# Side-chain choices in a minibinder against a fibulin C-terminal Ig-like domain

The starting design is an 84-residue minibinder that lays a sheet and a helix against both ends of the target chain, from a fibulin C-terminal Ig-like domain-containing protein.

Target: MVISLPAIRDFNRPEEIVFLRTAAPAHSAHWPNPHNIIFDIQGGNVQSSFDIVKRYERGAAVGVVRQVKPITGPLQTVLKVAMNHVTSGVISHRNIINLHIFVSKFWF

Starting binder: DYDLLIKARRENGKIKVITVYIRDRSSGEIYKDIYPIRDPNVTEETVLEFAEEQASLFGTSVEYFEDDDGIYAFSDEELYKELQ

Modelled complex:
């Protein structure tokens, strides 16, 4: 996934940039328990400028990647985001999503 | 490897929005980012400088076209024609 971001001149709150949605299993009408889905950042978090928070939509977990600090561009990074499935207190499965982020020096 | 199309749309003689299209040549996937323009100091020169920055970031080069509706910068004429 590729994302182009401007430099943020008047940064006064987090910007929500990507929404990572869980998918229901195709053979089942049940949804994964959203409390057992944990999102974290595994790498590429330049200047600690990004975070991820969990949101609930229609009973499903949604990972919201946010920019929480201004970034001085031009630069690029690969932000590695994990969706972790927890069973009995341990991670049973992990999906890594790579976000290729390009940051401009220009504010618009 | 990437291709770029940058569209800077004019309204009432001013640049109001910049849209960036990125095509990953290996997958054929096209990504779109839209930038509403809030800074009144953005001019045609600013758009050209932005387009050169984007070309450098994505490892490509761009050609330019301008009409009454805006400024277009593109690395691939076919991408430009497809996204009209």
């Amino acid at each position: 996934m590729v994302i182009s971001l401007p430099a943020i001149r008047d940064f006064n709150r987090p910007e929500e940039i990507v929404f990572l949605r869980t998918a229901a299993p195709a053979h089942s009408a049940h949804w994964p328990n959203p409390h057992n889905i944990i999102f974290d950042i595994q790498g590429g978090n330049v200047q600690s400028s990004f975070d991820i928070v969990k949101r609930y939509e229609r009973g499903a977990a949604v990972g919201v990647v946010r920019q929480v600090k201004p970034i001085t561009g031009p630069l690029q990074t690969v932000l590695k985001v994990a969706m972790n499935h927890v069973t009995s207190g341990v991670i049973s499965h992990r999906n890594i999503i790579n976000l290729h982020i390009f940051v401009s020096k220009f504010w618009f | 490897d990437y291709d770029l199309l940058i569209k800077a749309r004019r309204e009432n003689g001013k640049i109001k929005v910049i849209t960036v299209y990125i095509r990953d040549r290996s997958s054929g996937e096209i990504y779109k980012d839209i930038y509403p323009i809030r800074d009144p100091n953005v001019t045609e020169e600013t758009v050209l400088e932005f387009a050169e920055e984007q070309a450098s970031l994505f490892g490509t080069s761009v050609e330019y076209f301008e009409d009454d509706d805006g400024i277009y910068a593109f690395s691939d004429e076919e991408l430009y024609k497809e996204l009209q």

The binder's third strand runs along the target's N-terminal residues, M1 to P6. Its first helix covers target P74, L75 and F102 to F106, and the loop before that helix meets the target's aromatic tail, W107 and F108. All structures and substitution effects here are computed, not measured. Each mutant is compared with the parent, the best design up to that point.

## The third strand and the helix end

Y35→W is predicted to improve binding. The binder's tyrosine hydrogen-bonds to target S4 and L5 and packs against S4 to P6 and F108. Tryptophan gives up those bonds, keeps P6 and F108, and reaches S104 and F106. Nonpolar packing seems more useful here than the hydroxyl. This mutant becomes the parent.

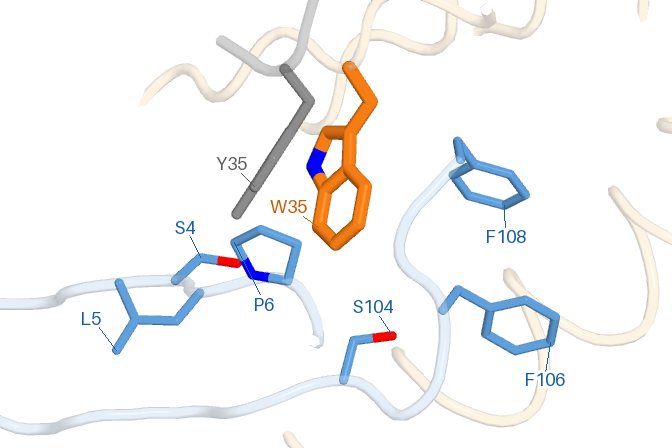
Y35→W beside target S4, P6, F106 and F108, with the old side chain gray, the new one orange and target residues blue. These views use one predicted model apiece and draw its polar contacts as dashes; the text goes by what most predictions agree on, which may be fewer bonds.

With L57→F + F58→L, the modelled interaction gets weaker. The new ring at 57 trades target L75 for F102, V103 and S104, while the smaller leucine at 58 keeps F102 but loses V2. Moving the bulk along the helix may fit less well, though neither substitution is tested alone.

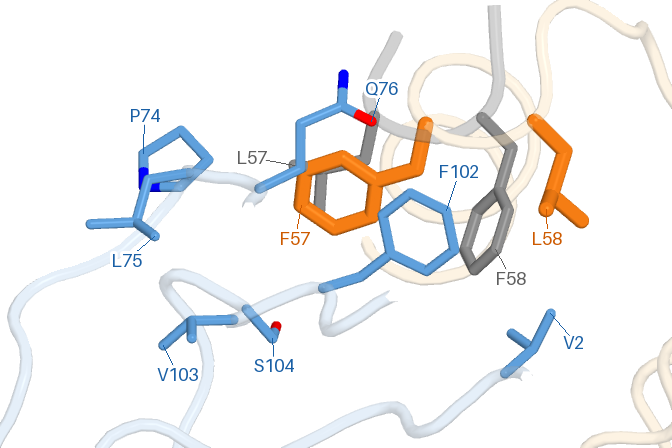
L57→F + F58→L near target V2, P74, L75 and F102.

Y31→F + F50→L + L57→Q is expected to be a weaker binder. Positions 31 and 50 keep their partners, while glutamine at 57 exchanges packing on target L75 for a hydrogen bond to the V103 backbone. Both replacements of L57 lose L75, a possible shared cost, but the smaller side chain at 50 could also matter.

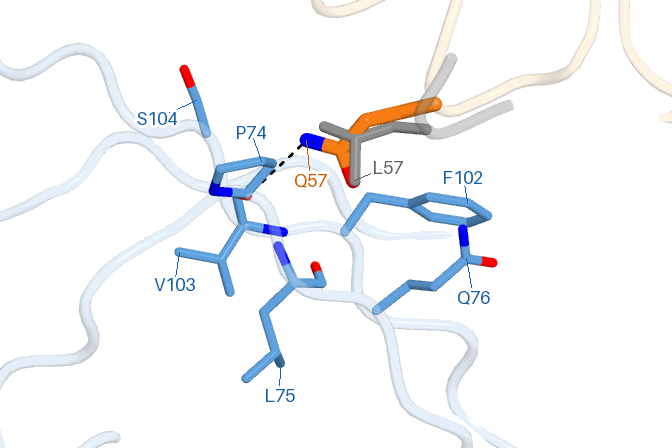
L57→Q among target P74, L75 and V103.

## The loop and helix along the target's tail

Predicted binding is improved by D39→N + S56→E + F58→M. The aspartate only grazes target F108, whereas asparagine packs against W107 and F108 and hydrogen-bonds to the backbone of both. Binder R38 also gains a backbone bond to F108. Position 56 has no lasting contact either way, and M58 keeps F102 while losing V2. Removing a negative charge near the target's chain end is a plausible explanation, though the credit belongs to the set. All three are carried forward.

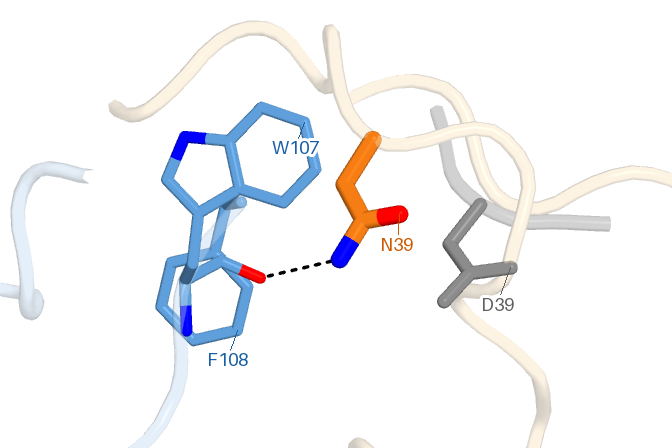
D39→N beside target W107 and F108.

E49→L + E53→D is predicted to impair binding. Leucine still packs on target F106. Aspartate keeps glutamate's hydrogen bonds to S104 and the K105 backbone but no longer reaches P74, and binder F50 loses F106. The shorter side chain may preserve the bonds at the expense of packing.

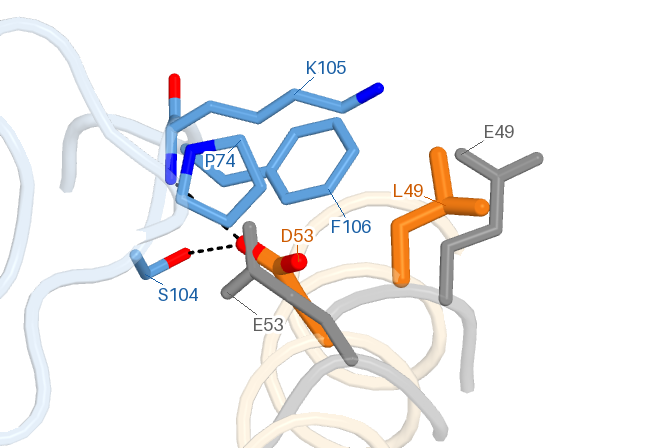
E49→L + E53→D near target P74, S104, K105 and F106.

The modelled interaction gets much weaker with V20→T + F50→Q. Threonine moves from a marginal touch to packing on target S4. Glutamine stays against F106 and F108 and hydrogen-bonds to S104, but an amide is probably a poor replacement for a ring beside two phenylalanines. V20→T may share the blame.

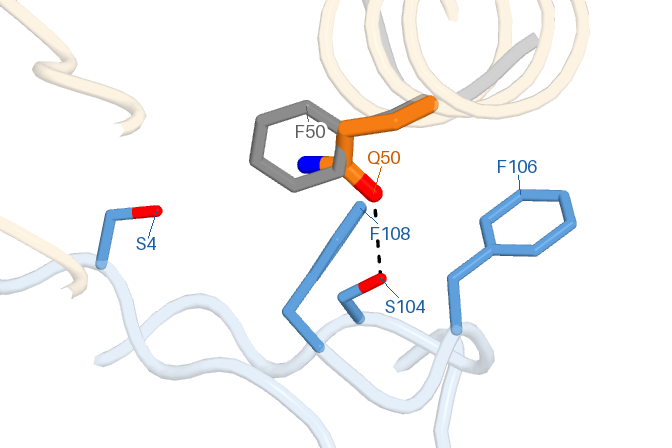
F50→Q with target S104, F106 and F108.

V20→T + Y31→N + E53→A is expected to be a far weaker binder. Position 20 hardly meets the target, and N31 loses M1 while gaining a bond to the V2 backbone. The largest contact loss is at 53, where alanine drops both hydrogen bonds and nearly all packing.

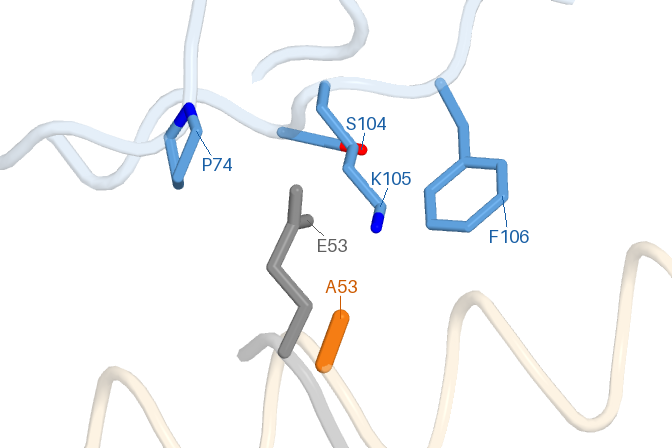
E53→A facing target P74, S104, K105 and F106.

E53→M, on its own, sharply reduces predicted binding. Methionine packs on the same target residues as glutamate, P74, S104 and F106, but lacks the hydrogen bonds to S104 and the K105 backbone. Because the packing survives, this is good evidence that the carboxylate itself matters.

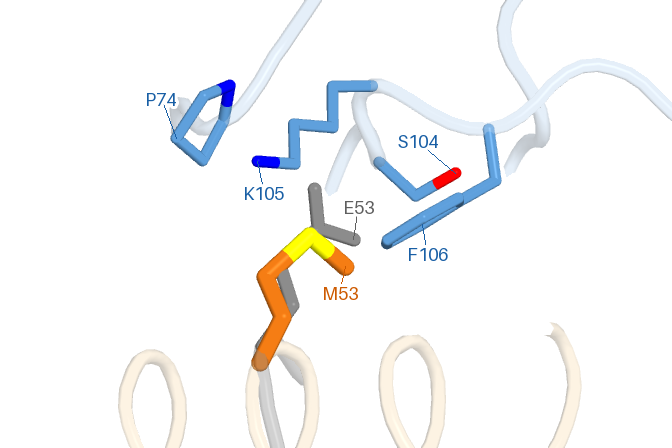
E53→M against target P74, S104, K105 and F106.

## Around the target's N-terminal strand

I22→V leaves predicted binding essentially unchanged. Both side chains pack on target V2, while binder Y31 shifts from M1 toward I3 and S4. The extra methyl group appears dispensable, and the parent keeps isoleucine.

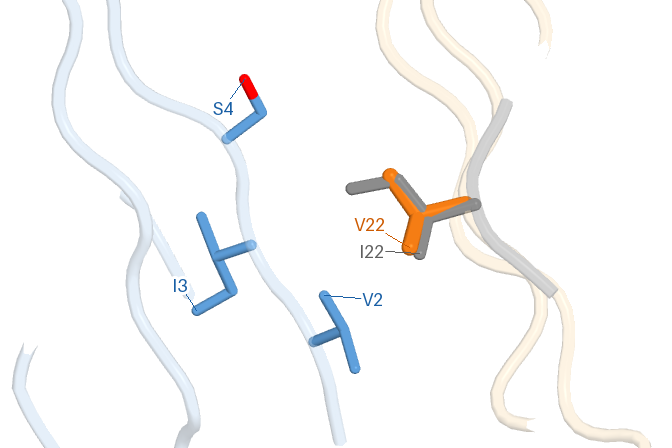
I22→V near target V2, I3 and S4.

E49→Y + Q54→R is predicted to impair binding severely. Tyrosine keeps the contact with target F106, and arginine retains glutamine's bond to S4 while adding packing on F102. The contacts do not explain the drop, although burying a bulky positive charge could be costly.

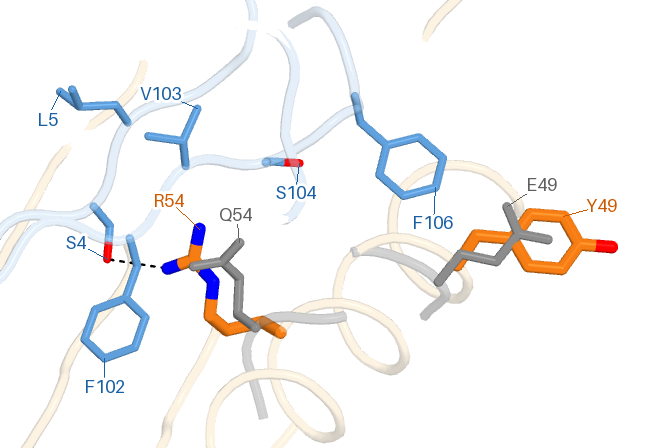
E49→Y + Q54→R near target S4, F102 and F106.

With I22→A + N39→D, predicted binding is reduced. Alanine still touches target V2, but the restored aspartate loses asparagine's backbone bonds and only brushes W107 and F108. This fits the idea that the tail disfavors an acid here, though the smaller residue at 22 could contribute.

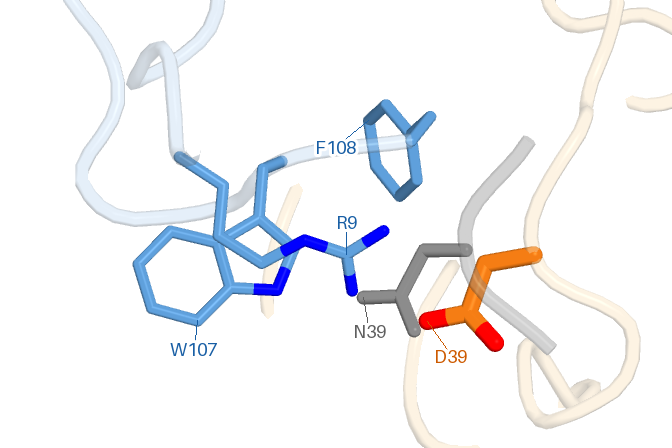
N39→D beside target W107 and F108.

D33→Q + W35→F is expected to be a stronger binder. Glutamine keeps aspartate's hydrogen bond to the target S4 backbone and adds packing on I3 and S4. Phenylalanine gives up the L5 contact that tryptophan makes in this parent but holds P6 and F108. A longer, neutral neighbor may complement the smaller ring, and like tryptophan, that ring has no hydroxyl. The pair enters the parent together.

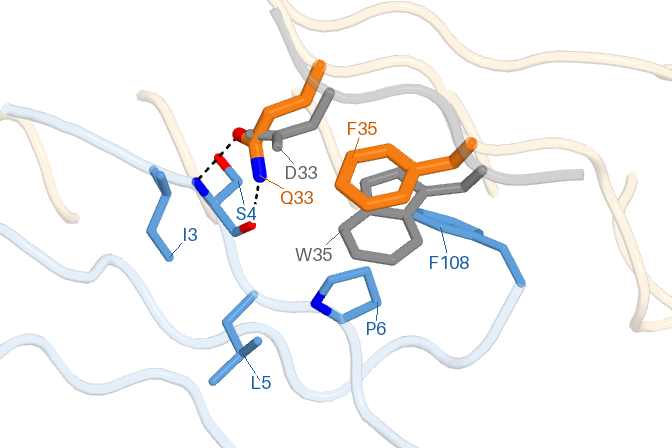
D33→Q + W35→F along target I3, S4, P6 and F108.

## The pocket around target F108

Predicted binding falls steeply with I18→T + N39→Y + E53→G. Threonine loses target F108. Tyrosine abandons the bonds to the tail and reaches I8 and E15, and binder I37 and R38 also let go of F108. Glycine removes the bonds to S104 and K105. Since E53→M alone is so costly, the other two substitutions are hard to judge.

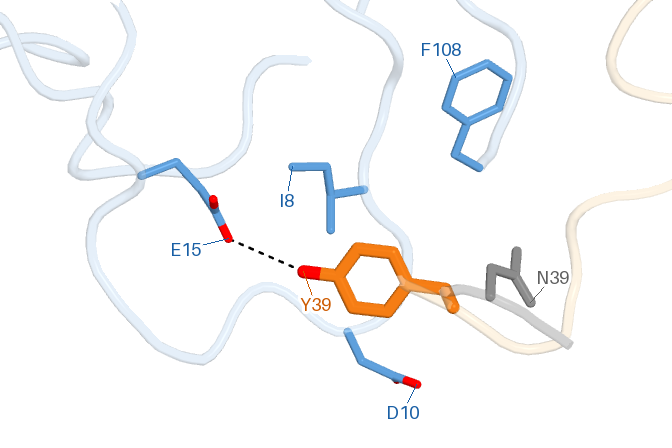
N39→Y near target I8, E15 and F108, with the old binder overlaid on the new pose.

Y31→F + F50→A + Q54→L makes the modelled interaction much weaker. F31 keeps target M1 and V2. Alanine remains near F106 and F108 but loses S104, leucine trades the S4 hydrogen bond for packing on F102, and binder F35 loses F108. A gap left by the ring at 50 is a likely cause, possibly compounded by the lost bond.

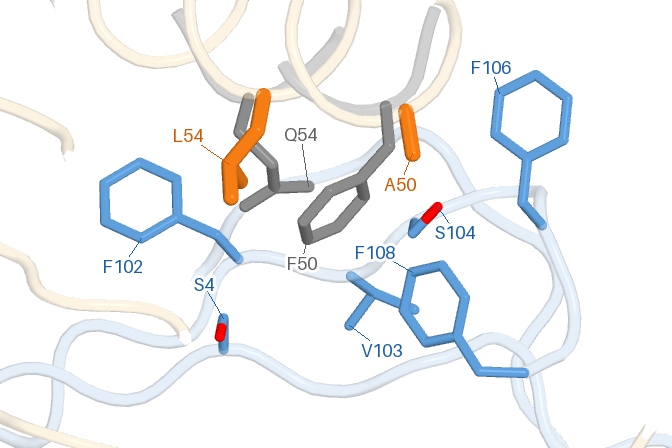
F50→A + Q54→L among target S4, F102, F106 and F108.

V42→I makes no real difference to predicted binding. Either residue packs on target F108, and a new salt bridge between binder R38 and target E15 brings no evident gain. The parent keeps valine.

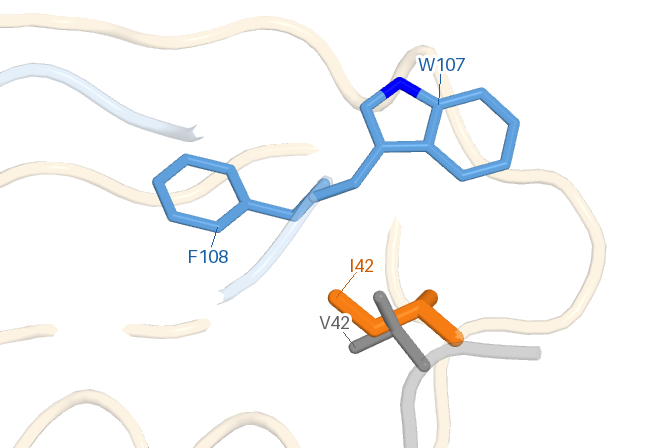
V42→I beside target W107 and F108.

For Y31→M + I37→T + N39→S, predicted binding is about the same, so the parent stands. Methionine keeps target M1 and V2, while threonine makes only slight contact with F108. Serine packs on W107 and F108 without asparagine's hydrogen bonds. Those bonds therefore look optional in this combination, and being small and neutral may matter more at 39.

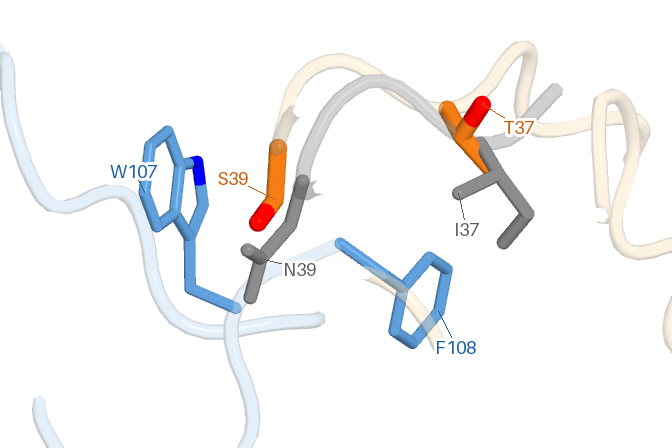
I37→T + N39→S beside target W107 and F108.

## The whole interface

The best design carries D33→Q + Y35→F + D39→N + S56→E + F58→M relative to the start. It is expected to be a much stronger binder, and its interface is predicted with confidence.

Final binder: DYDLLIKARRENGKIKVITVYIRDRSSGEIYKQIFPIRNPNVTEETVLEFAEEQAELMGTSVEYFEDDDGIYAFSDEELYKELQ

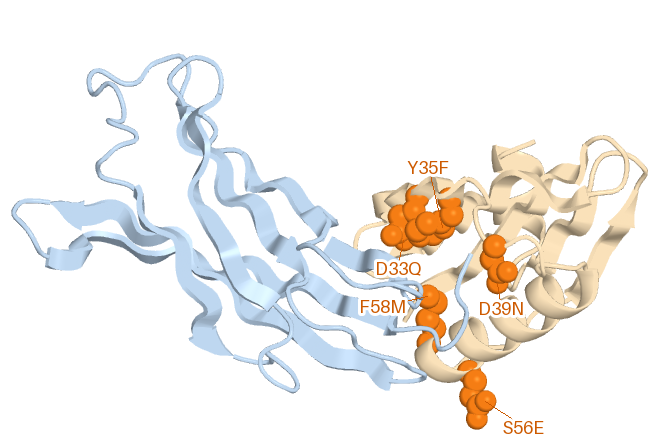
The final complex, with the target pale blue, the binder pale orange and side chains that differ from the start as orange spheres.

The predictions most clearly favor glutamate at binder position 53, long enough to pack on target P74 and able to hydrogen-bond to S104 and the K105 backbone. They also favor nonpolar cover for target F108 and its neighbors, with phenylalanine or tryptophan at 35 and phenylalanine at 50. Grouped substitutions suggest glutamine at 33 and 54 beside target S4, a small neutral residue at 39 by the tail, and leucine at 57 against P74 and L75, with methionine at 58 suitable against F102. Positions 22 and 42 tolerate either valine or isoleucine.

Above all, avoid removing the carboxylate at 53. On less direct evidence, the predictions also disfavor shortening that side chain, a small or polar residue at 50, aspartate at 39, and arginine or leucine at 54.